Designing a minibinder against a CASTOR ACT domain-containing protein

The surface this binder covers on its target, a CASTOR ACT domain-containing protein, takes in the edge and face of a beta sheet, a neighboring helix and nearby loops. The 83-residue minibinder lays its third strand along the sheet edge and its first helix against the target helix. All structures and outcomes here are computed predictions, and none has been checked by experiment.

Target sequence: MELKKLNLDLTVCKVANIQAIDLTKDFYFIGKTDEEISLVCKTEDTPSETTEREDGWRGFRIQGVLDFSLIGILSKISGILADHKIGIFAVSTFNTDYILVKSENFDRAMDVLSKEGYTVL

Starting binder sequence: SPKRSIVIRIRRPDGRLLFSIGGSGAAVAAAEPESAEEFRAKVDDIIQVLRNYGEDDAADELERFVARLPPQPYRLAKWLRLN

Co-folded model of the target and the binder:
Amino acid sequence: MELKKLNLDLTVCKVANIQAIDLTKDFYFIGKTDEEISLVCKTEDTPSETTEREDGWRGFRIQGVLDFSLIGILSKISGILADHKIGIFAVSTFNTDYILVKSENFDRAMDVLSKEGYTVL
Amino acid sequence: SPKRSIVIRIRRPDGRLLFSIGGSGAAVAAAEPESAEEFRAKVDDIIQVLRNYGEDDAADELERFVARLPPQPYRLAKWLRLN
Repeated sequence: MELKKLNLDLTVCKVANIQAIDLTKDFYFIGKTDEEISLVCKTEDTPSETTEREDGWRGFRIQGVLDFSLIGILSKISGILADHKIGIFAVSTFNTDYILVKSENFDRAMDVLSKEGYTVL
Repeated sequence: SPKRSIVIRIRRPDGRLLFSIGGSGAAVAAAEPESAEEFRAKVDDIIQVLRNYGEDDAADELERFVARLPPQPYRLAKWLRLN
């Protein structure tokens, strides 16, 4: 099973309104609920006006597209990371799951997953 | 400080919201409808992810709701920040 490193410095933040987000950027996730507008983006793309901001995230995605073989993979990966006290931020897309960790944990996360038999690209 | 965020949305294939944790309204992008079997397997996976991080109340809520659903290819979205 292959994991693809994103090679991005990411920020998790909140904005007061959707217009603060530049949708022309090439990488982001937006979580909008009745309680918040949350944004995951490259740190260099962070809106100038955020209500909360947390830099220092890095991430990877599960390789494998629209395939039943992905069943149980997120829970297995998250179990390994939880056992090593590594928190996660998990987001689904149409194709796969993206997993973010705090930058200080990223190399350790890649190391423990590689030792569990995942191919880290 | 360690923040948590648990947003889970289940929708019918036509887009009608059936279940949410983390408020209501528009959610992160969801996959196209899957088979009833694929939907259930993905929900069970999320339930286990929540339990792996000690989020048992959210896991129980999701589990109870899904137990009452007819077998259909519902849409599932998640946005999970877990410590």

What does K78V, in the binder's third strand, do to the starting design? It is predicted to improve binding, and the variant becomes the current lead. Lys78 touches target Leu74, hydrogen-bonds to Ser92 and forms a salt bridge with Asp97. Valine instead pairs its backbone with target Ser92, while binder Lys42 takes over the salt bridge. Valine's preference for strands may steady the pairing.

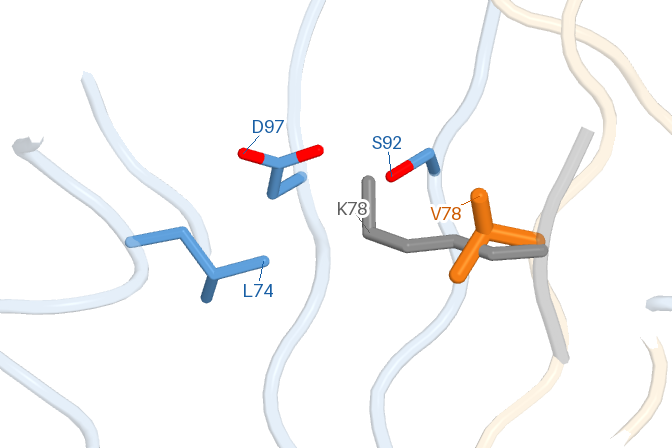
K78V is shown with the old side chain in gray, the new one in orange, and target Leu74, Ser92 and Asp97 in blue. Each close-up shows one of several predicted models, with close polar atoms joined by dashes; the description keeps to bonds found in a majority of the models.

How do A31K in a loop and N52Y in the first helix fare? The pair is disfavored by the calculation. Binder Lys31 gains a salt bridge to target Asp67, but Tyr52 gives up asparagine's hydrogen bonds to target Ser75 and Ser78. That loss may outweigh the gain, though neither substitution is tested alone.

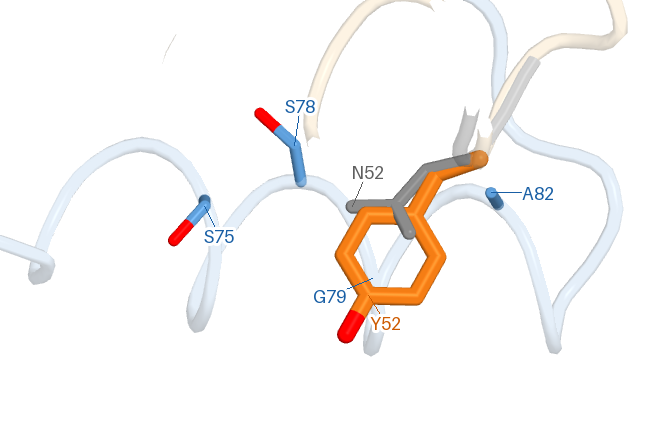
N52Y is shown with target Ser75, Ser78, Gly79 and Ala82.

What about E34R in a loop with L80V in the third strand? This design is predicted to bind better, and both substitutions are kept. Binder position 34 has no stable target contact before or after. Val80 retains the backbone bond to target Ala90 and now also rests against it. A snugger strand or a more favorable charge could be responsible.

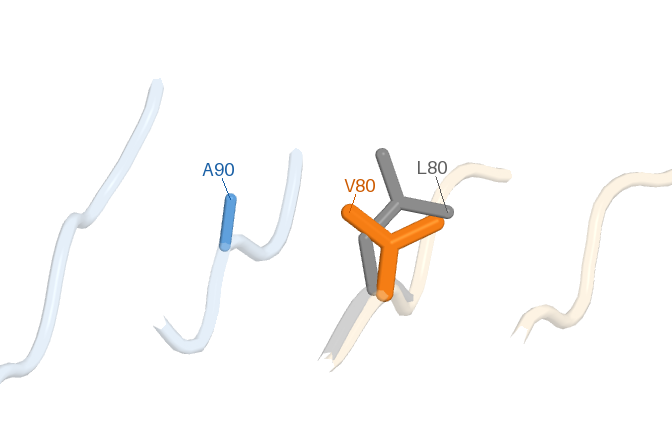
L80V is shown beside target Ala90.

Does the loop substitution S24K matter? Predicted binding is about the same, so the current lead stays. Lysine trades serine's side-chain hydrogen bond to target Asp34 for packing, while the backbone bonds persist and may be what chiefly holds this loop.

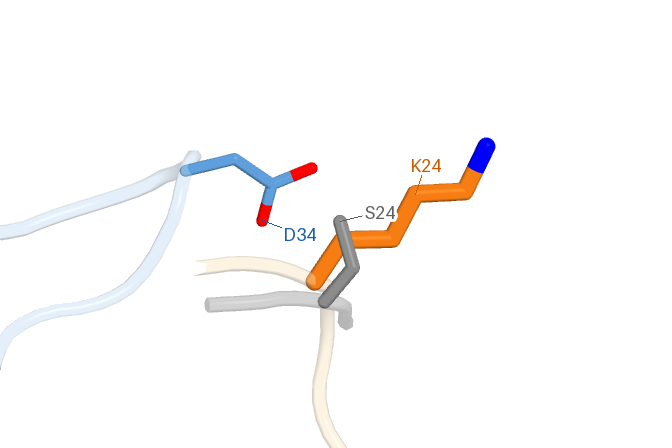
S24K is shown beside target Asp34.

What happens with V78H in the third strand? It is expected to reduce affinity. Histidine keeps the backbone pairing with target Ser92 and adds contacts with Ala90, Val91 and Asp97. However, binder Ala30 and Lys42 lose their hydrogen bonds to target Phe94 and Ser92, respectively. The larger ring may gain its contacts at its neighbors' expense.

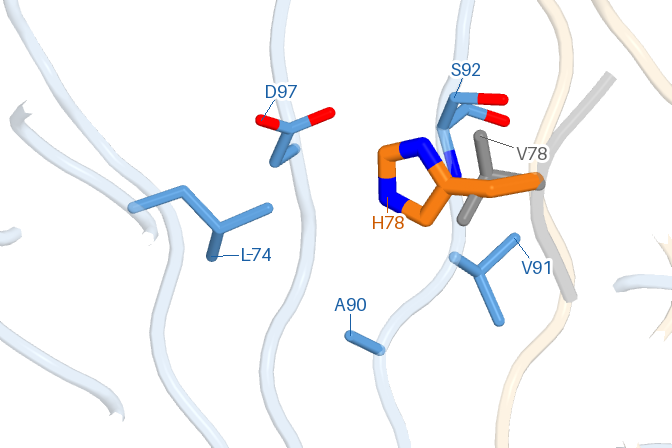
V78H is shown with target Leu74, Ala90, Val91, Ser92 and Asp97.

How does a trial combining S5K, A41P and W79Q turn out? The calculation favors it, and all three join the current lead. In the binder's first strand, Lys5 forms a salt bridge with target Glu36, which serine only grazed. Pro41, in the helix, loses alanine's contact with target Ile71. Gln79 gives up most of tryptophan's broad contact with the target sheet but hydrogen-bonds to the backbone of target Ile30. The new polar contacts may repay the lost packing, though credit cannot be divided.

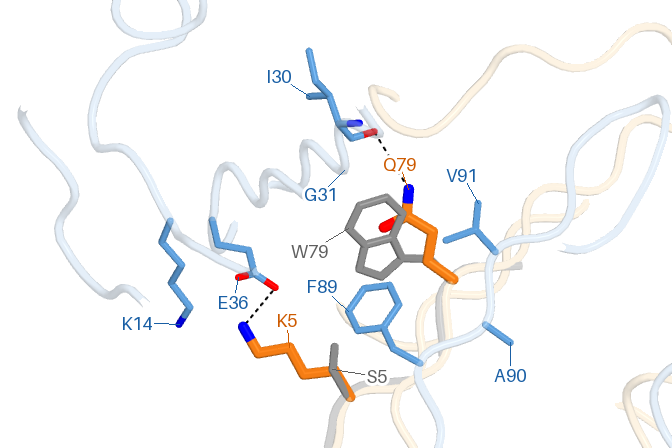
W79Q and S5K are shown with target Lys14, Ile30, Gly31, Glu36, Phe89, Ala90 and Val91.

What follows from K5R, V28L and L82I together? The design is predicted to bind far worse. Binder Arg5 keeps the salt bridge to target Glu36, and loop residue Leu28 reaches target Ile30. In the third strand, Ile82 keeps the backbone bond to target Ile88 but loses leucine's packing there, and binder Lys3 loses its salt bridge to target Glu52. Even conservative changes of shape may disturb the fit.

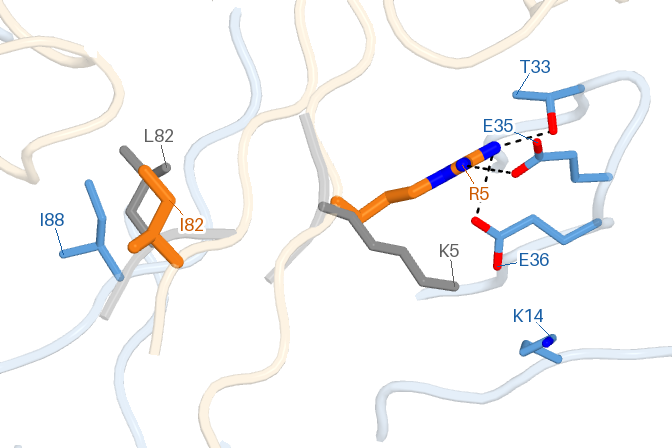
K5R and L82I are shown with target Lys14, Thr33, Glu35, Glu36 and Ile88.

How about G23D in a loop with P41I in the helix? This variant is expected to be a weaker binder. Ile41 gains hydrophobic contact with target Phe68 and Ile71, but Asp23 replaces a tiny, neutral glycine with a negative charge near target Glu35 and Glu36. Repulsion is a plausible cost.

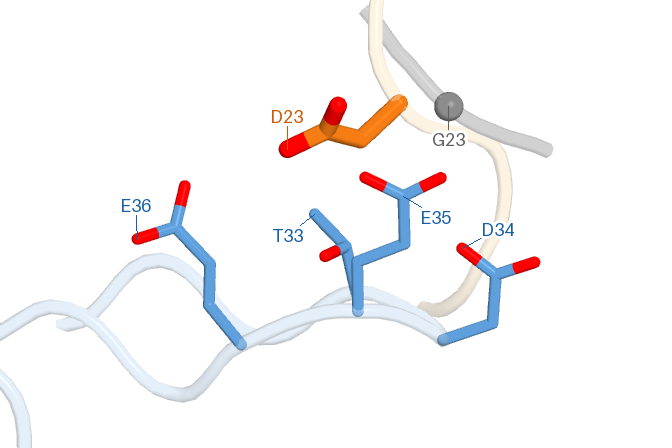
G23D is shown with target Thr33, Asp34, Glu35 and Glu36.

What do Y53W in the helix and Q79L in the third strand bring? They are predicted to impair binding greatly. Both new side chains still touch the target, but Tyr53's hydrogen bonds to the target backbone at Ala82 and Ile86 disappear, as does Gln79's to target Ile30. Hydrophobic contact seems a poor replacement for these bonds.

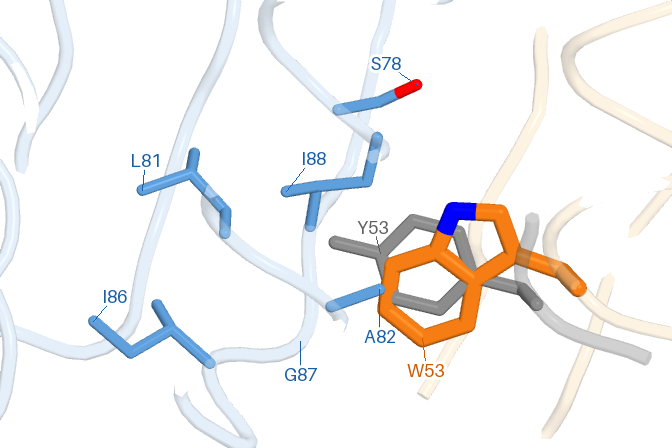
Y53W is shown with target Ser78, Leu81, Ala82, Ile86, Gly87 and Ile88.

Where does S24D with K42A leave the design? It is strongly disfavored by the calculation. Binder Asp24 puts a negative charge beside target Asp34, where serine offered a hydroxyl, and Ala42 removes the helix's salt bridge to target Asp97. Either change could spoil the charge match.

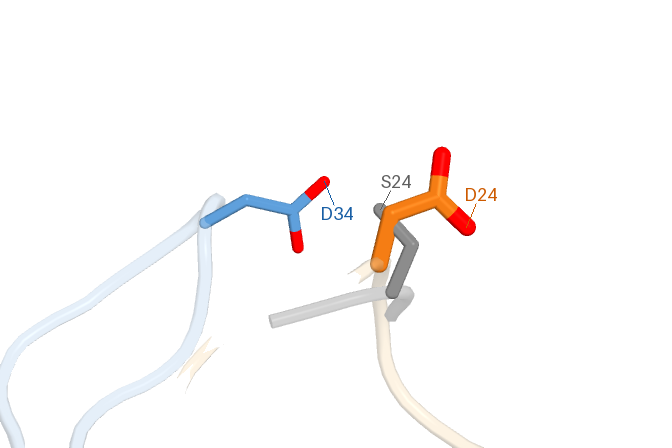
S24D is shown beside target Asp34.

Do R9S in the first strand and P41A in the helix shift anything? Expected affinity is essentially unchanged, and neither is kept. Binder position 9 loses a glancing contact with target Thr33, while position 41 brushes target Phe68 instead of Ser69. Both lie at the fringe, which may explain the tolerance.

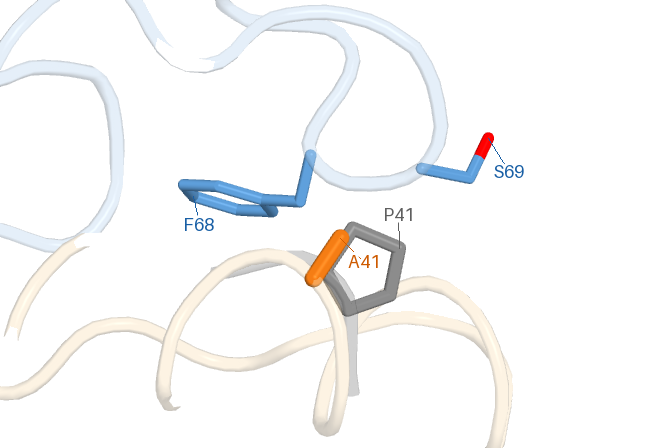
P41A is shown with target Phe68 and Ser69.

And R9H with the helix substitution D44A? The pair is expected to enhance affinity and enters the current lead. Binder His9, like arginine, only skims target Thr33, and position 44 makes no lasting target contact either way. The contacts do not explain this result.

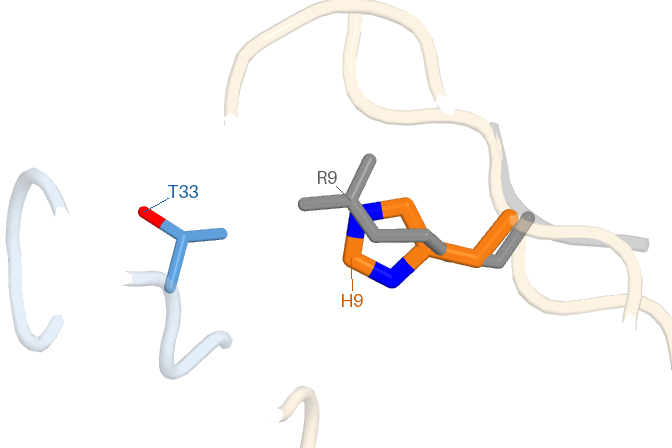
R9H is shown beside target Thr33.

What if K5R and V78H are combined? The result is expected to be a much weaker binder. In the current lead, Lys5 reaches target Ser38 and Phe89 as well as Glu36, whereas arginine holds only Glu36. Binder His78 loses valine's backbone pairing with target Ser92. V78H alone is less damaging in an earlier lead, which suggests, without proving, that K5R adds to the harm.

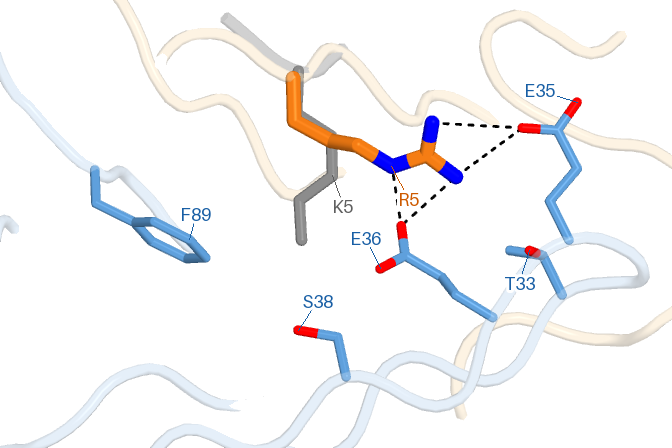
K5R is shown with target Thr33, Glu35, Glu36, Ser38 and Phe89.

How does D45H, in the helix, fare on its own? It is predicted to bind far worse. Histidine removes a like-charge approach to target Asp97 and still hydrogen-bonds to the side chain of target Ser75, but loses aspartate's bond to that residue's backbone. A small carboxylate probably suits the start of the target helix, where backbone amides are exposed.

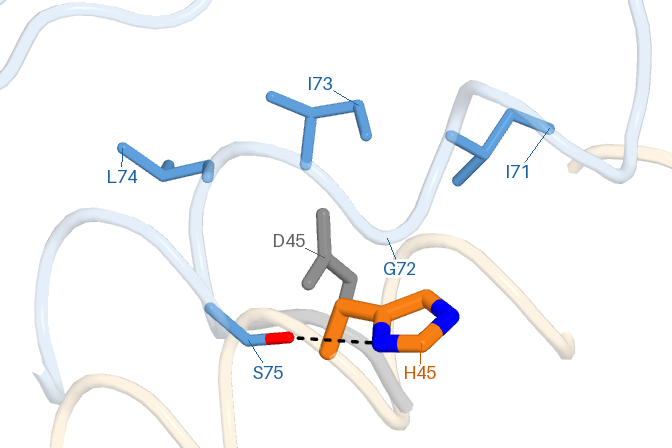
D45H is shown with target Ile71, Gly72, Ile73, Leu74 and Ser75.

What comes of exchanging arginine for lysine in R34K and R81K? The calculation disfavors the exchange. Binder Lys34 loses the loop's hydrogen bond to the backbone of target Thr93. In the third strand, Lys81 still lies against target Trp57 and Phe89 but no longer forms the salt bridge to Glu54. Arginine's reach and branched tip may matter beyond its charge.

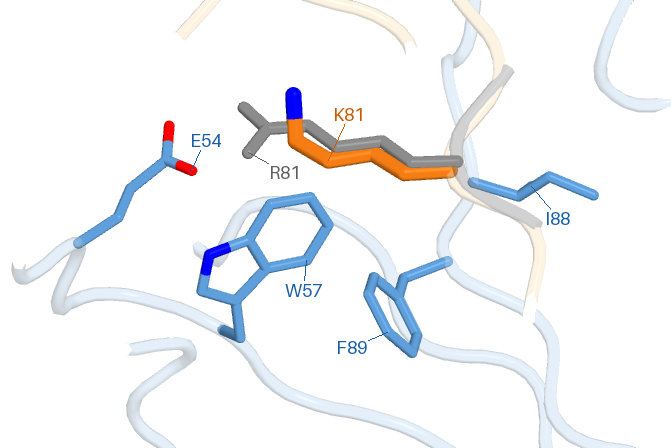
R81K is shown with target Glu54, Trp57, Ile88 and Phe89.

What is the effect of D45E with Q79W? Together they are predicted to impair binding. Binder Glu45 bonds more widely than aspartate, along the target backbone from Gly72 to Ser75, and Trp79 regains its broad contact with the sheet. Yet Gln79's bond to target Ile30 goes, and binder Lys5 loses target Ser38 and Phe89. Tryptophan now touches both of these, so it may displace the lysine.

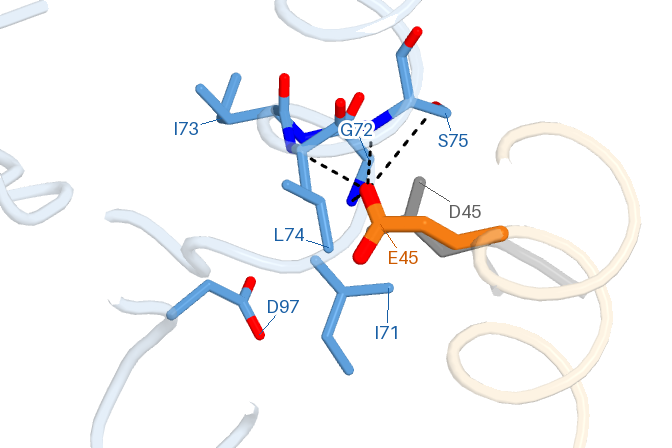
D45E is shown with target Ile71, Gly72, Ile73, Leu74, Ser75 and Asp97.

How does the trial of R34K, Y53A and R81H come out? It is expected to reduce affinity sharply. The binder cannot be placed reliably, so its new contacts are unknown. In the current lead, Arg34 and Tyr53 bond to the target backbone and Arg81 pairs with target Glu54. Replacing them together probably removes too much support.

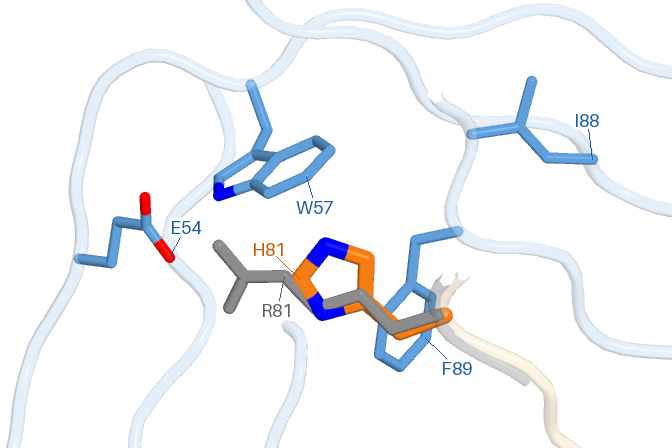
R81H is shown with target Glu54, Trp57, Ile88 and Phe89.

What does L82W do at the end of the third strand? The calculation strongly disfavors it. Like leucine, tryptophan pairs with and leans against target Ile88, and binder Asn83 even gains contacts. However, binder Tyr53 loses its bond to the backbone of target Ala82. The bulky ring may crowd this corner, though the contacts only partly explain so large an effect.

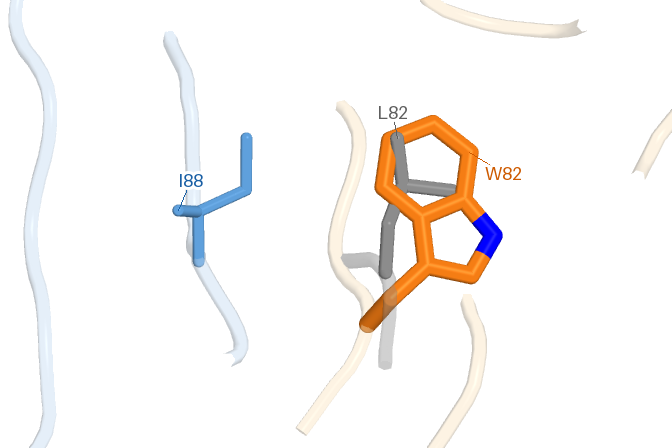
L82W is shown beside target Ile88.

The best design overall carries S5K, R9H, E34R, A41P, D44A, K78V, W79Q and L80V. It is predicted to bind far better than the start, and its interface is modelled with confidence.

Final binder sequence: SPKRKIVIHIRRPDGRLLFSIGGSGAAVAAAEPRSAEEFRPKVADIIQVLRNYGEDDAADELERFVARLPPQPYRLAVQVRLN

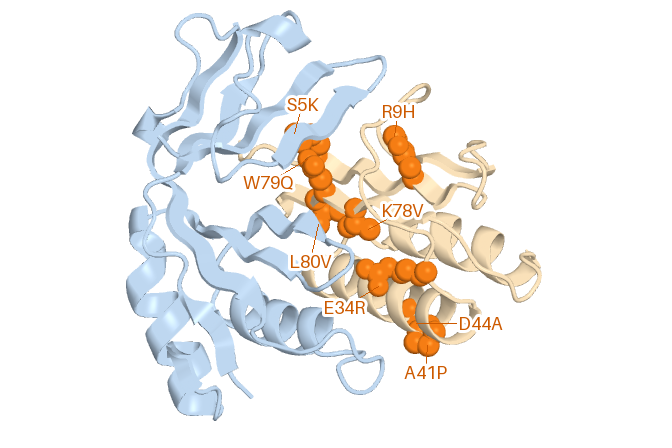
The whole final complex is shown with the target in pale blue, the binder in pale orange, and side chains that differ from the start as orange spheres.

For this target, the predictions favor a binder strand whose positions 78, 80 and 82 pair with the backbone of target Ser92, Ala90 and Ile88. Valine is preferred to lysine or histidine at 78, and leucine to tryptophan at 82. Binder Val80 and a polar Gln79 also belong to the favored strand, though their support comes from combined substitutions.

Against the target helix, the predictions favor well-placed hydrogen bonds from binder Asp45, Asn52 and Tyr53, with the most direct evidence for Asp45. Around the acidic patches they favor positive partners: binder Lys3 for target Glu52 and Glu54, binder Lys5 for target Glu36, binder Lys42 for target Asp97, and binder Arg81 for target Glu54.

The calculations argue against acidic residues at binder positions 23 and 24, bulky rings at 78 and 82, and treating lysine and arginine as interchangeable. Extra contact alone does not ensure better predicted binding, especially when it costs an existing hydrogen bond or salt bridge.